Reading a Minibinder's Interface with Pyrroline-5-Carboxylate Reductase

Our starting design is a 68-residue minibinder that lies along an exposed strand of pyrroline-5-carboxylate reductase, an enzyme of proline synthesis. All structures and binding outcomes here are computer predictions, with nothing measured.

Target: MKEHPQLTFIGAGNMARAILGGLIANGYPANRLAATAPAEQELKEAADAFGIPTSTDNQTFMADCDALILCVKPQVMQAVCEGLADAVQQRRPLIVSIAAGVSCEQIEAWLGGDLPVVRCMPNTPAQVHLGASGLYANPRVSEAQREIADNLFSAVGIVAWTSKQEDIHTVTALSGSGPAYCFMFMEAMEEAAASLGLNPASARTLAIQTMRGAAELATRSEESPAQLKKRVMSPGGTTEQAIKSFEEQDMKAMVKTAIRKAWGRSYELSGERAPE

Starting design: MRRRLRPAEVYRVDDGSNREVPISPAFLRFLRRNHGAIHAGFAEAIESVSVIVEFDGHRYRVRFERED

Structure prediction before any mutation:
Amino acid sequence: MKEHPQLTFIGAGNMARAILGGLIANGYPANRLAATAPAEQELKEAADAFGIPTSTDNQTFMADCDALILCVKPQVMQAVCEGLADAVQQRRPLIVSIAAGVSCEQIEAWLGGDLPVVRCMPNTPAQVHLGASGLYANPRVSEAQREIADNLFSAVGIVAWTSKQEDIHTVTALSGSGPAYCFMFMEAMEEAAASLGLNPASARTLAIQTMRGAAELATRSEESPAQLKKRVMSPGGTTEQAIKSFEEQDMKAMVKTAIRKAWGRSYELSGERAPE
Amino acid sequence: MRRRLRPAEVYRVDDGSNREVPISPAFLRFLRRNHGAIHAGFAEAIESVSVIVEFDGHRYRVRFERED
Repeated sequence: MKEHPQLTFIGAGNMARAILGGLIANGYPANRLAATAPAEQELKEAADAFGIPTSTDNQTFMADCDALILCVKPQVMQAVCEGLADAVQQRRPLIVSIAAGVSCEQIEAWLGGDLPVVRCMPNTPAQVHLGASGLYANPRVSEAQREIADNLFSAVGIVAWTSKQEDIHTVTALSGSGPAYCFMFMEAMEEAAASLGLNPASARTLAIQTMRGAAELATRSEESPAQLKKRVMSPGGTTEQAIKSFEEQDMKAMVKTAIRKAWGRSYELSGERAPE
Repeated sequence: MRRRLRPAEVYRVDDGSNREVPISPAFLRFLRRNHGAIHAGFAEAIESVSVIVEFDGHRYRVRFERED
């Protein structure tokens, strides 16, 4: 029975390092982790930070691999997988991918077929341990292997398991792209306050802190965002006036349209066609 | 049909053991006060959610699962 499965990371970029750092902080043994990448500088950074074995050769850590974590860009995924197919078919590890627009079926085909594959759509707040990761497991993933993937991404935030692979497109459009939506709203708030005479640096600080505080209140509360919104709206107050303006301009429809565009693009990147 | 996510399994993680631990009434109250959004959530498309929390000086991975 393996307490600490061997986790082999292909790629040592920002997301891989966030996950490695989270695992180490939670006590995962460094000698059960390994990373490869083409660039020696990224590997030196990982080795210095985490004390893990590293190599520029993707084959180096395959013999004992219990889970193979594919942290490479979609554009190189096919070549990377095809190069590892023989080793993967001999060892048959859990395959975990964070690549956007690459399906379980594609990864399986490139790796030689009949493999347990987990797809994960993380997001950039994982770098501050406040990530929101949506996961999907193909039918060959065992419960023990599902636990490996759960533990991996829990190290950098929350993990939500979807029942259908197509739901990864919705996760991508919501939490994958969602940080950019939040940054845009912060920018709009900052600019509006500055136009009313507030010092721009002060406007930025207050806008960011307001967004952060509202998110934390929502996280802690059993009440919905709609209910929390009503709690800060006094009749005839300033908040009520602003919210009415957003409602009159149909803010929710604007958001729905934007997210639907990101959702449709996620299908296109996978070589799929979005439903109507 | 709306289904809620409920705490199902808790694992101690800060010592590297990932050992499952019992869910105490005090732990449940802590989760409701600090992670109410997950606790109150609806789970039609989401089978489970996991989060790491700090309680009494230790870190735990909590798995919330869909009610049958």

The binder's third strand pairs with the target's, backbone to backbone, at Val159 and Trp161. Beside this pairing, the binder's Glu47, Arg61 and Arg63 form salt bridges with a target helix carrying Arg146, Glu147 and Asp150. The binder's helices meet the target from Thr219 to Glu222, and other contacts reach the target's His4 and Asn26. Each variant is built on the current lead, initially this design, and compared with it.

What happens with D14P+G16E+E47N+R61Y? The binder's Asp14 grazes the target's Asn26, and Gly16 hydrogen-bonds through its backbone to the target's His4. Glu47, on the pairing strand, bridges to the target's Arg146, while Arg61 bridges to its Glu147 and Asp150.

Result: The variant is predicted to bind far worse, and cannot be placed reliably. Losing both charged side chains may be responsible, but proline and the loss of glycine could also strain the binder's turn.

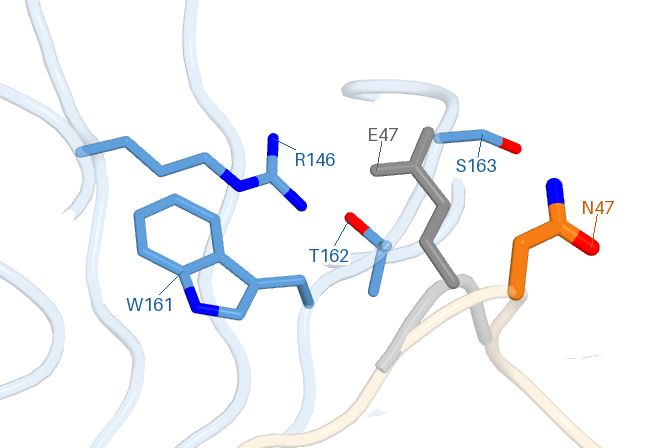
E47N, laid onto the earlier design's pose near the target's Arg146 and Trp161, with the old side chain gray, the new one orange and target residues blue. These views use one predicted model apiece and draw its polar contacts as dashes; a bond that most other predictions lack is treated as absent in the text.

What does V13I do? Val13, on the binder's first strand, only brushes the target's Asn26.

Result: The predicted effect is neutral, so the lead stays. The larger isoleucine rests against Asn26, but nonpolar contact with a polar side chain may be worth little.

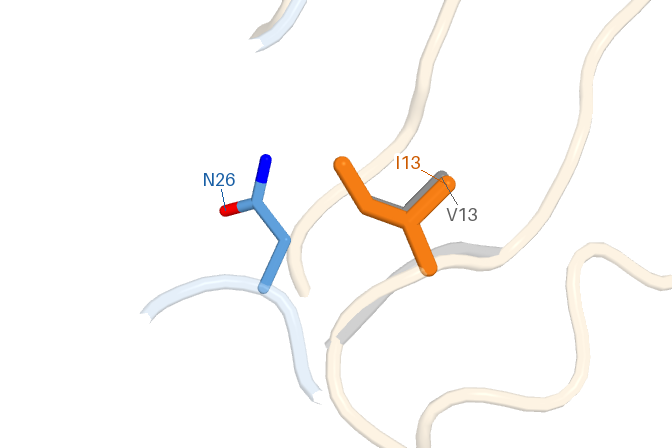
V13I beside the target's Asn26.

How about N34M? Asn34, in the binder's first helix, makes only glancing contact with the target's Thr219 and Arg220.

Result: Predicted binding is about the same, and the mutation is left behind. Methionine lies against Arg220, a contact that is perhaps too peripheral to matter.

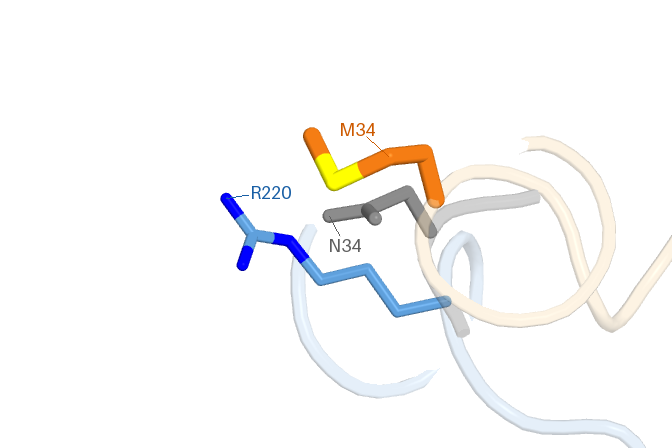
N34M beside the target's Arg220.

And R33E+H35Y? The binder's Arg33, in the same helix, skims the target's Arg220. His35, in the following loop, skims the target's Thr219 and Arg220.

Result: The variant matches the lead in silico and is set aside. Both new residues remain marginal contacts, so glutamate apparently cannot exploit the nearby positive charge.

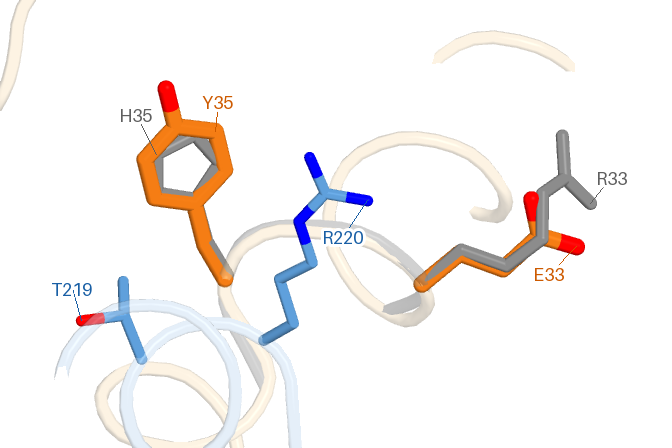
H35Y and R33E near the target's Thr219 and Arg220.

What follows from G36H? Gly36 begins the binder's second helix and makes backbone hydrogen bonds with the target's Thr219 and Arg220.

Result: The predicted effect is negative, with no dependable placement, and the lead stands. Glycine lets backbones approach closely, and a ring probably does not fit here.

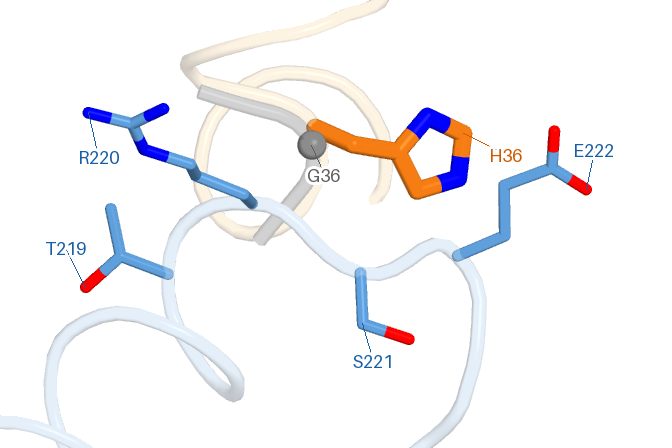
G36H by the target's Thr219, Arg220, Ser221 and Glu222.

What about A45G? Ala45, in the loop before the binder's pairing strand, lightly contacts the target's Trp161, Thr162, Ser163 and Asp167.

Result: Predicted binding is essentially unchanged, and alanine stays. Glycine makes a backbone hydrogen bond to the target's Ser163, though its flexibility may offset any gain.

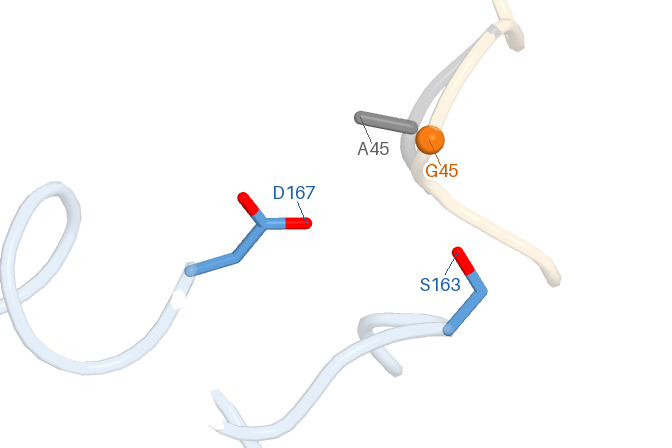
A45G near the target's Ser163 and Asp167.

How does N34D+G36Q+E47F+R59K fare? The binder's Asn34 grazes the target's Thr219 and Arg220, and Gly36 bonds to their backbone. Glu47 bridges to the target's Arg146, and Arg59, on the fourth strand, hydrogen-bonds to the target's Ala25 backbone and Asn26.

Result: This variant underperforms in silico, lacks a trustworthy pose and is dropped. Crowding at position 36 and the loss of charge at 47 are both plausible causes, but we cannot separate them from the other changes.

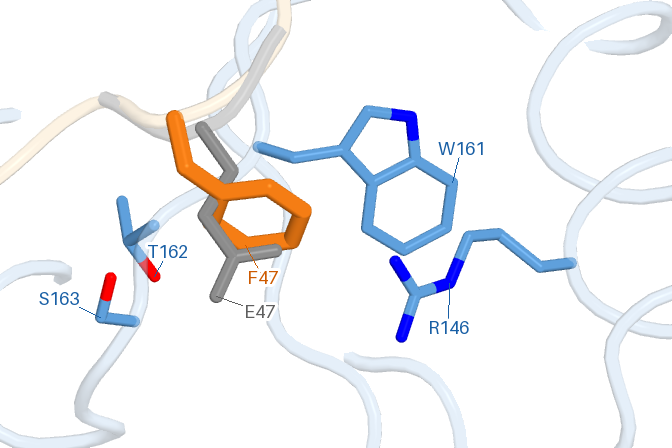
E47F near the target's Arg146, Trp161, Thr162 and Ser163.

What does R61K change? Arg61, on the binder's fourth strand, forms salt bridges with the target's Glu147 and Asp150 and leans on its Ser154.

Result: The variant is predicted to bind better and becomes the current lead. Lysine preserves those contacts and adds a hydrogen bond to the target's Asn151. Its compact charged tip probably suits this cluster of polar side chains better than arginine's broad, flat one.

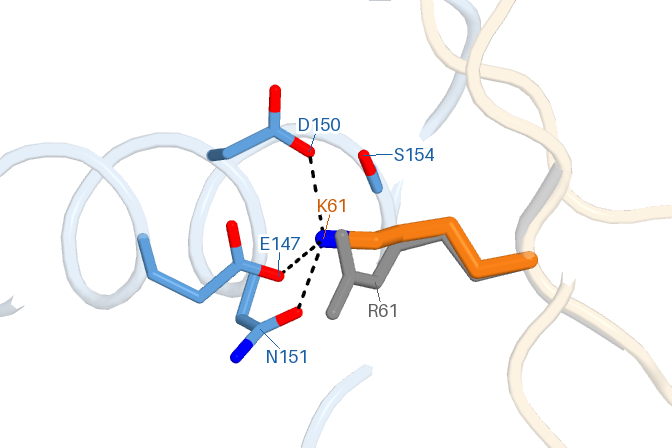
R61K among the target's Glu147, Asp150, Asn151 and Ser154.

Now, what of D15N+N18Y+S48A? The binder's Asp15, in a loop, brushes the target's Asn26, while Asn18, on the second strand, has no lasting contact. Ser48 pairs through its backbone with the target's Trp161.

Result: The predicted effect is positive, and all three mutations are carried forward. Asn15 takes over from Gly16 the backbone bond to the target's His4, Tyr18 settles against the target's Asn151, and Ala48 keeps its pairing while nestling against Trp161. The added contact surface may outweigh two other shifts: Lys61 leaves the target's Ser154, and the binder's Glu9 now sits near the like-charged Glu147. No single mutation can claim the gain.

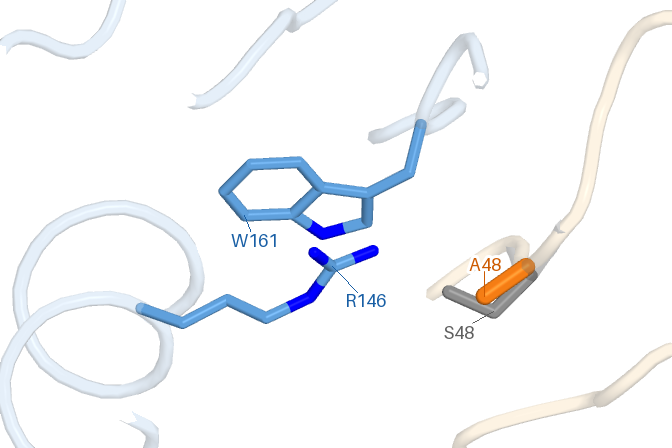
S48A near the target's Arg146 and Trp161.

What comes of H35Y+A45S? The binder's His35 still skims the target's Thr219 and Arg220. Ala45, in the current lead, has a backbone hydrogen bond to the target's Ser163.

Result: The pair outperforms the lead in silico and is adopted. Tyr35 stays marginal and Ser45 makes the same backbone bond, so the contacts do not explain the improvement.

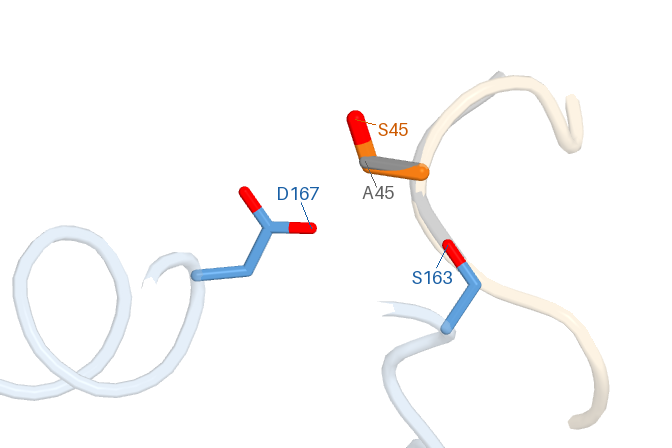
A45S near the target's Ser163 and Asp167.

What should we expect from R32Y+N34D+R63E? Arg32, in the binder's first helix, bridges to the target's Glu222, and Asn34 grazes its Thr219 and Arg220. Arg63, on the fourth strand, is at this point only loosely in touch with the target's Glu143 and Glu147.

Result: Predicted binding is worse, and the lead is unchanged. Tyr32 loses the salt bridge, Asp34 remains peripheral, and Glu63 brings negative charge close to the target's Glu147 and Asp150. Lost attraction and new repulsion may both contribute.

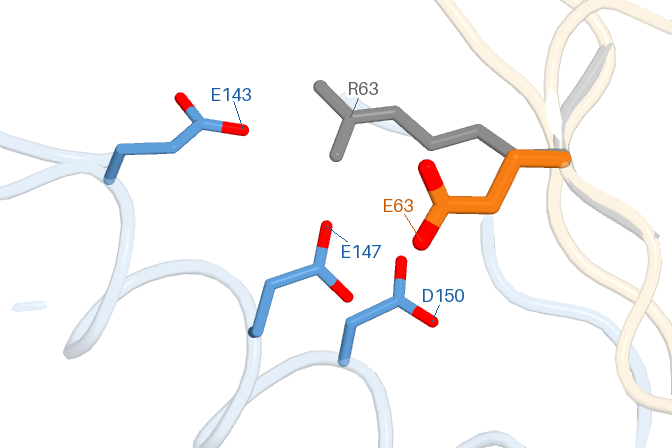
R63E near the target's Glu143, Glu147 and Asp150.

Where does S17R take us? Ser17, on the binder's second strand, hydrogen-bonds to the target's Glu3 and His4.

Result: The variant performs about like the lead in silico and is not kept. Arginine lies against both residues and bridges to Glu3, but gives up serine's hydrogen bonds, apparently an even trade.

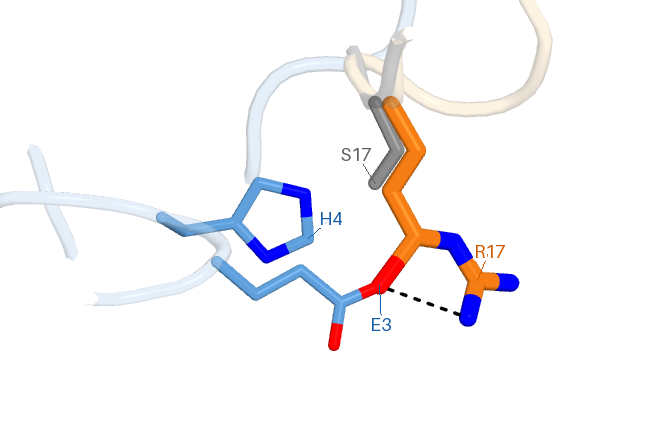
S17R beside the target's Glu3 and His4.

And S50R? Ser50, in the middle of the binder's pairing strand, bonds to the backbone of the target's Val159 and also hydrogen-bonds to its Asp150.

Result: The predicted effect is strongly negative, no reliable pose emerges, and serine stays. Arginine might seem a natural partner for aspartate, but it is probably too bulky for a site where the strands lie so close.

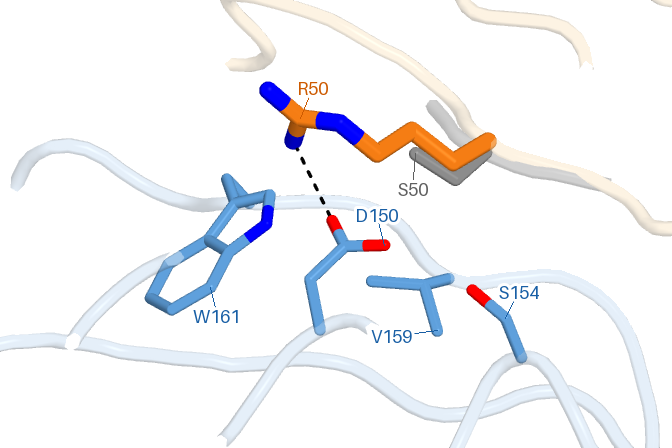
S50R among the target's Asp150, Ser154, Val159 and Trp161.

How does R32H+I46E turn out? The binder's Arg32 bridges to the target's Glu222. Ile46, just before the pairing strand, sits against the target's Ala160 and Thr162.

Result: The variant underperforms badly in silico, cannot be positioned with confidence and is discarded. Histidine is shorter than arginine and mostly uncharged, while glutamate puts a charge where a nonpolar side chain fitted. Either could be costly.

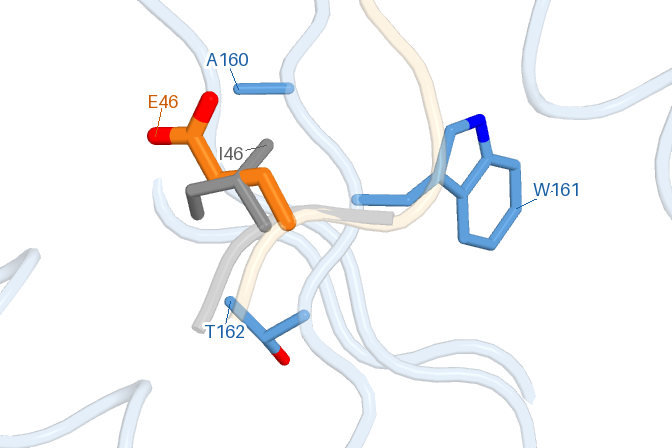
I46E near the target's Ala160, Trp161 and Thr162.

What happens with N15F+E47Q? The binder's Asn15 bonds through its backbone to the target's His4. Glu47 bridges to the target's Arg146, pairs with its Trp161 and contacts its Thr162 and Ser163.

Result: This variant is predicted to bind far worse, so the lead holds. Phe15 and Gln47 keep their backbone bonds, but the salt bridge disappears, as do the contact with Thr162 and Ala48's snug fit against Trp161. Glutamine has nearly glutamate's shape, which makes the missing charge a likely cause, though Phe15 may share the blame.

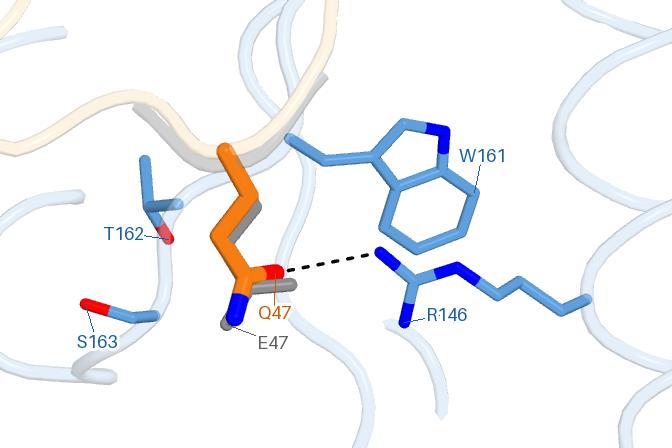
E47Q near the target's Arg146, Trp161, Thr162 and Ser163.

What about P7V+V13I+S17R+H39F? The binder's Pro7 and Val13, on the first strand, have no persistent target contact in this lead. Ser17 hydrogen-bonds to the target's Glu3 and His4, and His39, in the second helix, brushes the target's Glu222.

Result: The predicted effect is positive, and this becomes the current lead. Val7 stays clear of the target, Ile13 meets its Asn26, Arg17 bridges to its Glu3, and Phe39 lies against its Glu222. The binder's Gly16 also gains a backbone bond to the target's Gly27. Since V13I and S17R were each neutral alone, the gain may come from the other mutations or from the combination.

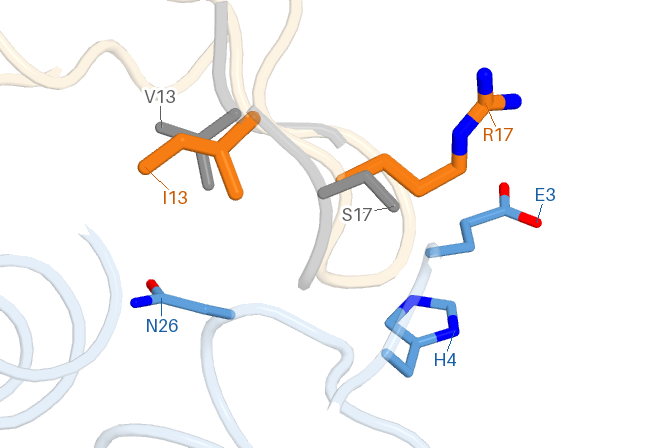
S17R and V13I with the target's Glu3, His4 and Asn26.

What does I13F+E47Q do? The binder's Ile13 rests on the target's Asn26, and Glu47 still bridges to the target's Arg146 from the pairing strand.

Result: Predicted binding is far worse, and neither mutation is kept. Phe13 still meets Asn26, now joined by the binder's Arg59, and Glu9 no longer crowds the target's Glu147. However, Asn15 and Gly16 lose their backbone bonds to the target's His4 and Asn26, and Gln47 again lacks the salt bridge. Every variant replacing Glu47 has underperformed in silico, which suggests its charge matters, although it was never changed alone.

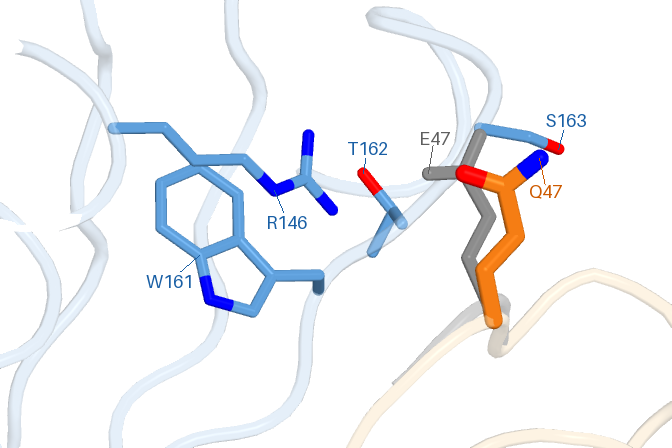
E47Q with the target's Arg146, Trp161, Thr162 and Ser163.

The best design overall is therefore the lead reached with P7V+V13I+S17R+H39F, which also carries R61K, D15N+N18Y+S48A and H35Y+A45S. It is predicted to bind far better than the starting design, and its interface is modelled with confidence.

Final design: MRRRLRVAEVYRIDNGRYREVPISPAFLRFLRRNYGAIFAGFAESIEAVSVIVEFDGHRYKVRFERED

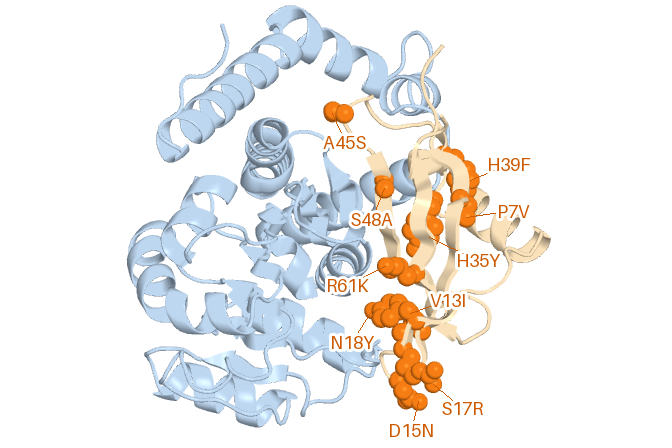
The final complex, with the target pale blue, the binder pale orange and side chains that differ from the start shown as orange spheres.

So what does this target want? The predictions favor a binder strand paired with the target's Val159 and Trp161, with small side chains at binder positions 48 and 50 and nonpolar ones at 46, 49 and 51 covering the target's Ile158 and Ala160. They favor complementary charges around it: glutamate at 47 for the target's Arg146, lysine at 61 and arginine at 63 for its Glu147 and Asp150 patch, and arginine at 32 for its Glu222. Glycine at 36 appears to let the binder's helix meet the target's backbone at Thr219 and Arg220. Edge positions such as 13, 17 and 34 tolerate some change, with little predicted gain individually.

The clearest things to avoid, by these predictions, are bulky side chains at binder positions 36 and 50. With less certainty, because the mutations came in groups, they also argue against removing the charge at 47 or 32 and against placing an acid at 46 or 63.